Nanobody variants against the RovC-like DNA binding domain

The target is the bacterial T6SS transcription factor RovC-like DNA binding domain-containing protein.

Target sequence: MSLSGAPSKDTSLVSPSNSLPIKDVAPSEPHVTEYDREHITIYLRLLDAAEDKASWEEAAQIVLGIDPAREPERARRAHETHLARARWLSAKGYRDLLREG

Starting nanobody, numbered sequentially rather than by an antibody scheme: QWQLVESGGGLVQAGGSLRLSCTASGRTISTYVMGWYRQTAGNEREWVAYIYVGGDTDYADSVKGRFTISRDNAKNTVYLQMNSLKPEDTAVYYCAAARFAFSISRGNPDYISWGQGTPVTVSS

The two are predicted to dock like this:
Amino acid sequence: MSLSGAPSKDTSLVSPSNSLPIKDVAPSEPHVTEYDREHITIYLRLLDAAEDKASWEEAAQIVLGIDPAREPERARRAHETHLARARWLSAKGYRDLLREG
Amino acid sequence: QWQLVESGGGLVQAGGSLRLSCTASGRTISTYVMGWYRQTAGNEREWVAYIYVGGDTDYADSVKGRFTISRDNAKNTVYLQMNSLKPEDTAVYYCAAARFAFSISRGNPDYISWGQGTPVTVSS
């Protein structure tokens, strides 16, 4: 809670924690990156939104904070690549935990 | 909408065996890290076992050699075979599902989906 900055309104304040910028294109490295670790919450929210059948526009606006009406190509690309990354992390990212292998 | 339902718990004598099952609905378990935790009254949930997407398994030291986790993706079900049960194994057992193996930190419930639990009592 904070008294300063009478949050004169920050319509995105309750949205994702964006203390770090969200890239227009998610990582494609074959291993878990620091960016991935810093953005795990948006990946979780994107996966949940997809399983709940939310539109890409809705997910881009609400989860990524990119207005699809103002920046349709940026919003679509960011959503597409981050969702693909989240799915990859879900399916393949366990390899970072396999020390014995 | 995603639900995990445990079964197979009950009362068993020390030295006996039980097989717990966890069946999922709403989503398929094939891409999740699945696991079991247990909890005794007044204590935090304790990790028991994980089975990863690729089939590797991992166990808490207290159950290693006695418990075996397995999964049947076709039945959307995960099992915990518990052998050589001891009174110390008495607990409510919870099925757990996580989307990312790299994000599993012990005792972080925010990233784990839970079942309602199935009680196991091991009598001496």

All structures and binding effects described here are predicted by computation, not measured.

The first variant is R27H/A101L. The binder's R27, in CDR1, forms salt bridges with target D48, E51 and D52, and its A101, in CDR3, rests against target Y94. Predicted binding is weaker than for the starting design, which remains the running best. No reliable pose emerges, but a shorter, mostly neutral histidine is probably a poor substitute for arginine beside three carboxylates.

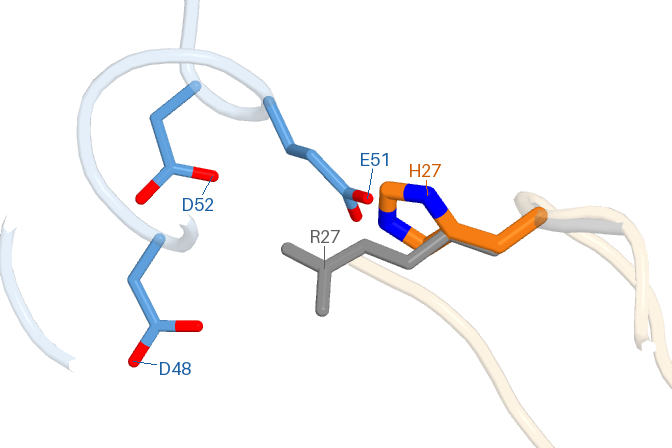
R27H overlaid on the earlier pose near target D48, E51 and D52, with the old side chain gray, the new one orange and target residues blue. The close-ups each come from a single predicted structure, whose polar contacts are dashed; the discussion ignores those that don't recur across predictions.

T31Y/A101W changes the same alanine along with T31 in CDR1, whose backbone hydrogen-bonds to target S90. This variant ranks lower than the start. Its placement is uncertain, and one or both aromatic rings may be too large for the space available.

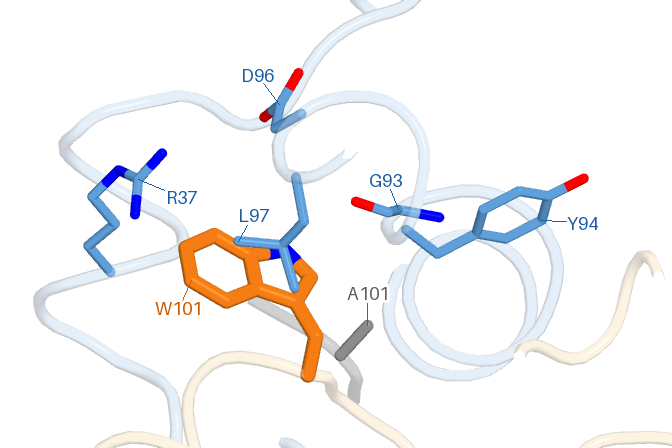
A101W overlaid on the earlier pose near target G93 and Y94.

R27H/R99Q replaces two binder arginines that pair with target D48 and E51. R99, in CDR3, also lies against target L44 and L47 and bonds through its backbone to S90. Predicted binding weakens relative to the start. The complex cannot be modelled with confidence, plausibly because the acidic patch loses both positive partners.

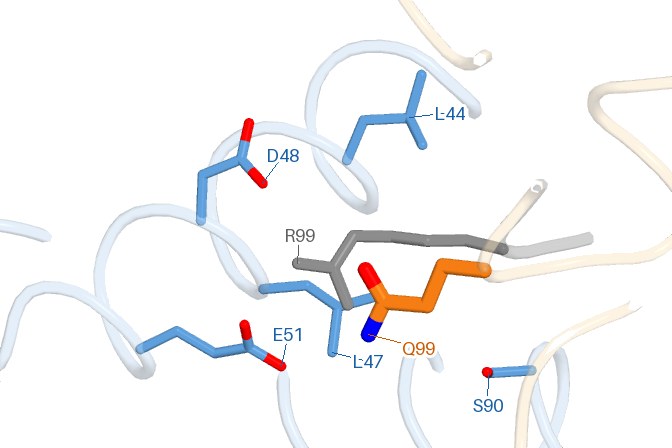
R99Q overlaid on the earlier pose near target L47, D48 and E51.

V53T/S105V alters V53 in CDR2, which grazes target S90 and A91, and S105 in CDR3, which has no stable contact. The variant ranks higher and becomes the running best. T53 sits against S90 and hydrogen-bonds to the backbone of S90 and A91. The pose shifts, letting binder T31 bond to target E51 and binder I104 reach target I40. Since V105 makes no lasting contact, the added hydroxyl at position 53 is the likelier cause, though it is not tested alone.

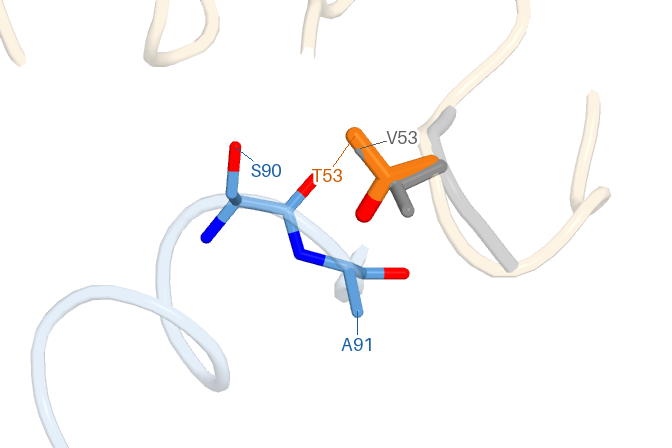
V53T near target S90 and A91, with the old binder overlaid on the new pose.

Next comes Y52S/F102M. In the current pose, Y52 in CDR2 lies over target K92 and G93, while F102 in CDR3 has no consistent partner. Predicted binding is much stronger, and both changes are carried forward. S52 touches target A91 and hydrogen-bonds to its backbone, and M102 meets target I40 and Y94. As the binder moves, its I104 leaves I40, and its Y50 settles against target G93 and Y94, bonding to the Y94 backbone. The smaller serine may let CDR2 approach more closely, and flexible methionine may fit where the ring did not; their contributions cannot be separated.

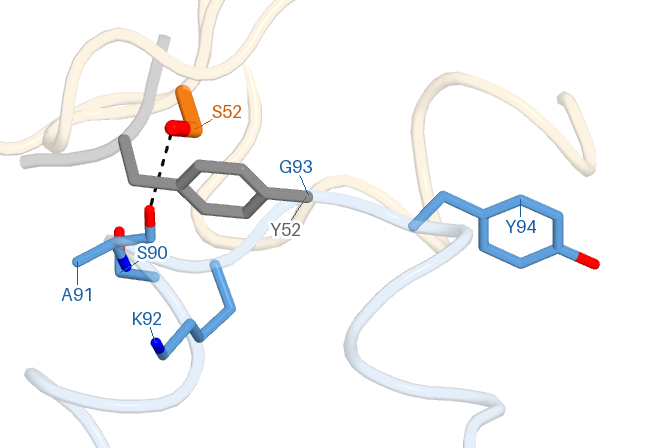
Y52S beside target residues S90 to Y94.

S52G/T53V removes the two CDR2 hydroxyls that bond to the target backbone at S90 and A91. It ranks lower than the running best. G52 has no stable contact and V53 only brushes S90, while a shift in pose takes binder Y50 and D56 away from target G93. This suggests that one or both hydroxyls hold the loop in place, and that small size alone is insufficient.

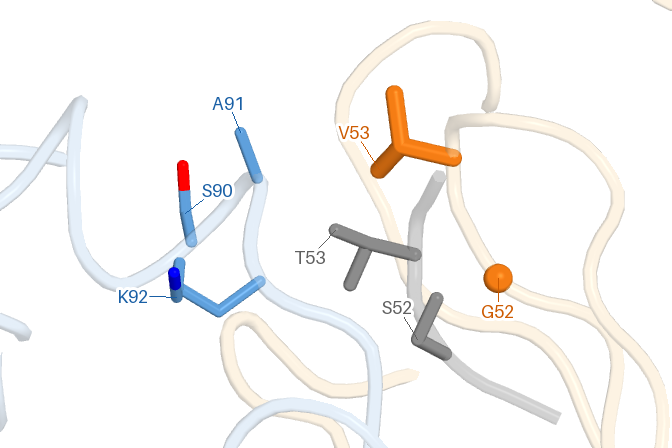
S52G and T53V near target S90, A91 and K92.

V105P changes a CDR3 valine that now leans on target Y94. Predicted binding is much weaker. Proline still touches Y94, so the contacts do not explain the result. Its constrained backbone and missing amide hydrogen may suit the loop poorly.

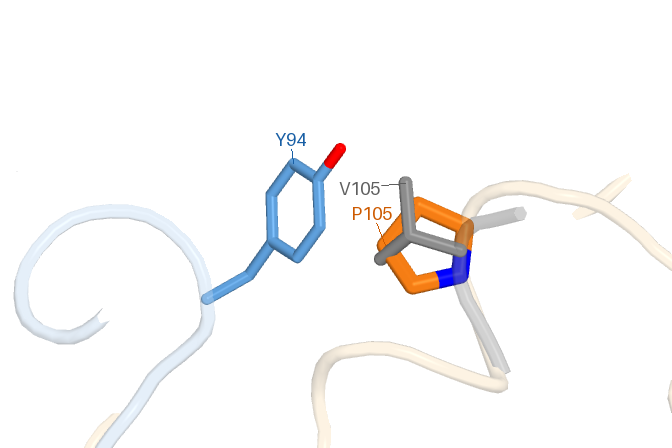
V105P beside target Y94.

R99N replaces the binder arginine that forms a salt bridge with target D48, lies against L47 and hydrogen-bonds to L47 and S90. The variant ranks far below the running best. No dependable pose is found; asparagine presumably lacks both the reach and the charge to engage D48.

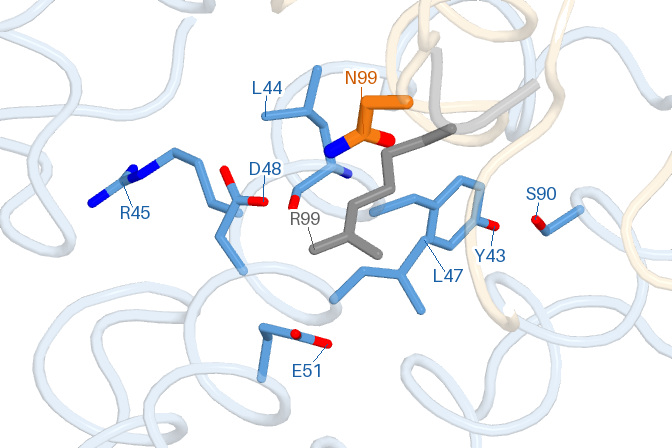
R99N overlaid on the earlier pose near target L47, D48 and S90.

In S52W/D56L, both changes fall in CDR2. S52 bonds to the backbone of target A91, and D56 bonds to that of target G93 while sitting near the like-charged target D96. The result is much weaker predicted binding, with no well-defined complex. Tryptophan may crowd the loop in its current position, and leucine cannot keep the side-chain hydrogen bond, whatever repulsion it relieves.

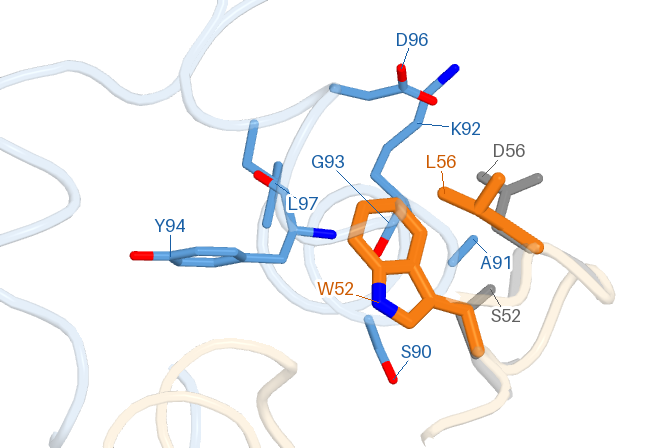
S52W and D56L overlaid on the earlier pose near target A91, G93 and D96.

R99L puts leucine in place of the binder arginine that contacts target L47, D48 and S90. It ranks far lower, and its pose is unresolved. Together with the asparagine result, this suggests that neither a hydrophobic nor a neutral polar group can stand in for a long, positive side chain here.

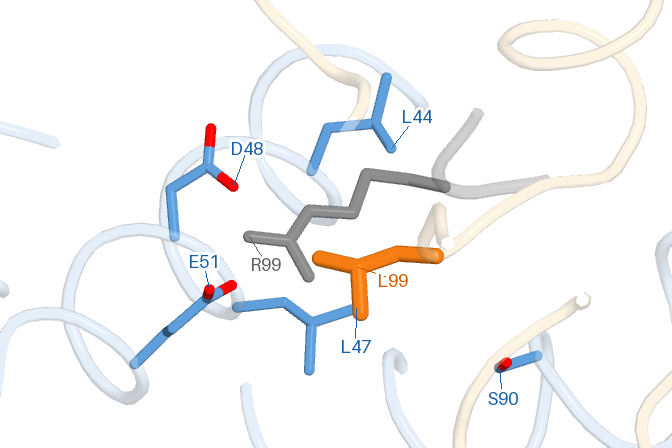
R99L near target L44, L47 and D48.

T28K/D58R changes T28 in CDR1, which only skims target E51, and D58 in CDR2, which forms a salt bridge with target R95. Predicted binding weakens greatly. The new contacts are uncertain, but turning an ion pair into two neighboring positive charges is a likely cause. An effect of K28 cannot be excluded.

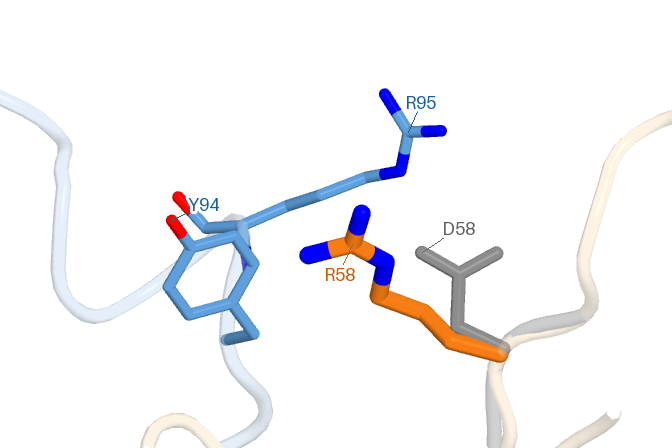
D58R overlaid on the earlier pose near target Y94 and R95.

A101L, now on its own, enlarges the CDR3 alanine lying against target G93 and Y94. This variant ranks much lower. Leucine retains only the Y94 contact, and the pose shifts. Binder R99 gains contact with target L44, but binder Y50 loses G93 and its bond to the Y94 backbone. The extra bulk appears to push the binder out of its close fit.

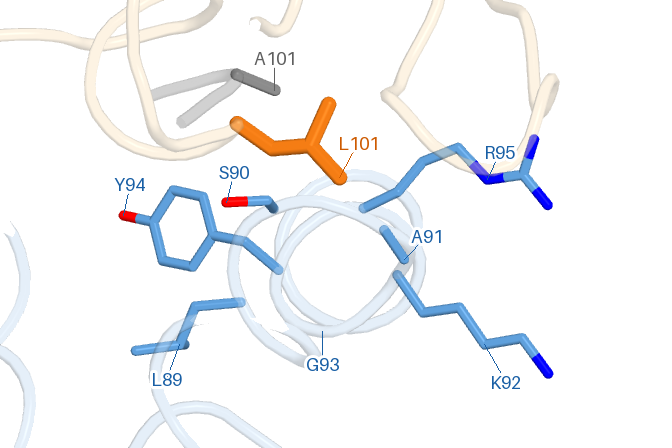
A101L beside target residues L89 to R95.

S103F replaces a CDR3 serine that has no regular contact with the target. Predicted binding is stronger, making this the running best. F103 rests on target L44, which binder R99 now touches too. The ring probably helps by covering more of the hydrophobic face of that helix.

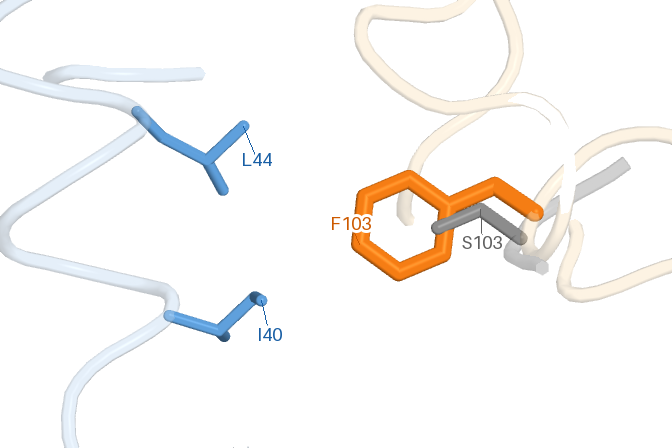
S103F near target I40 and L44.

R27K/Y32L alters two CDR1 residues near target E51: R27 now simply lies against it, and Y32 makes only glancing contact. The ranking is essentially unchanged, and neither change is kept. K27 forms a salt bridge with E51, while L32 has no stable contact. The ion pair may be worth little here, or losing the tyrosine may offset it.

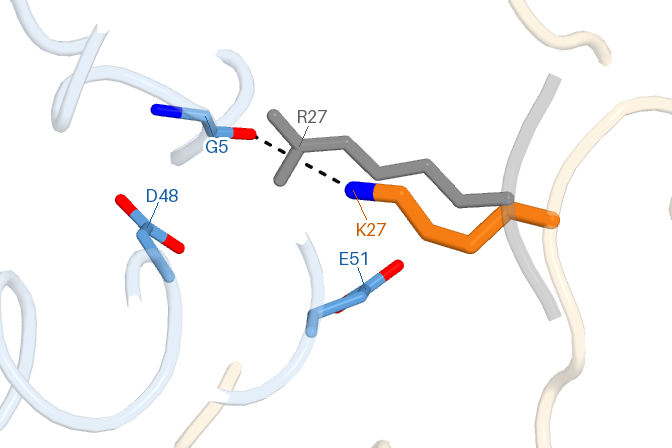
R27K near target D48 and E51.

S52K/F100L changes the CDR2 serine bonded to target A91 and the CDR3 phenylalanine nestled among target I40, Y43, L44, L47, L89 and S90. Predicted binding is far weaker than for the running best, and the binder cannot be placed reliably. Leucine may underfill the hydrophobic pocket, lysine may be too long for the serine's site, or both.

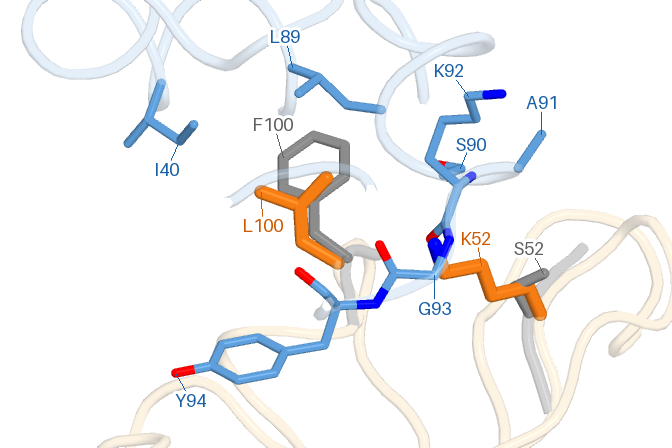
S52K and F100L overlaid on the earlier pose near target I40, L89 and A91.

Y50D/F100H replaces that phenylalanine together with binder Y50, which covers target G93 and Y94 and bonds to the Y94 backbone. The variant ranks far lower, with no trustworthy pose. Histidine is probably too polar for the pocket and aspartate too short to reproduce the tyrosine's contacts, although neither change is examined alone.

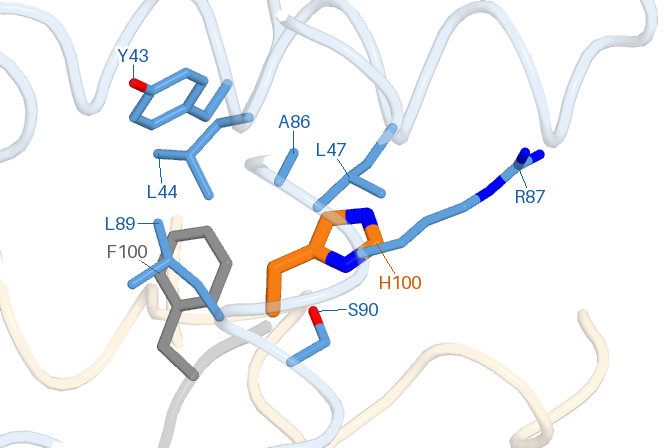
F100H overlaid on the earlier pose near target Y43, L44, L47 and L89.

The best design overall is Y52S/V53T/F102M/S103F/S105V. It ranks far higher than the start, and its interface is predicted with confidence.

Final sequence: QWQLVESGGGLVQAGGSLRLSCTASGRTISTYVMGWYRQTAGNEREWVAYISTGGDTDYADSVKGRFTISRDNAKNTVYLQMNSLKPEDTAVYYCAAARFAMFIVRGNPDYISWGQGTPVTVSS

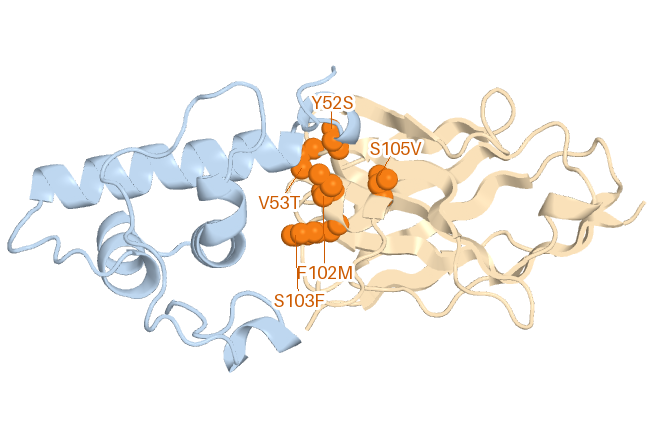
The final complex, with the target pale blue, the binder pale orange and side chains that differ from the start as orange spheres.

The predictions favor a binder that engages two neighboring surfaces of this target. At the hydrophobic face formed by target I40, Y43, L44, L47 and L89, they favor phenylalanine at binder position 100, a second phenylalanine at 103 to cover L44, and arginine at 99 to reach the adjacent D48. Single changes support the choices at 99 and 103, whereas the case for F100 rests on its contacts and on paired changes.

Along target S90 to R95, the predictions favor hydrogen bonds to the backbone, supplied by small hydroxyl-bearing residues at binder positions 52 and 53 and by binder Y50 and D56, with an acidic residue at 58 facing R95. These preferences also come from paired changes. Target Y94 is best surrounded by a small binder residue at 101, accompanied by M102, V105 and R106. The changes to avoid are loss of the arginine at 99, added bulk at 101 and proline at 105, and probably also large residues at 52, a positive charge at 58 and smaller or more polar residues at 100.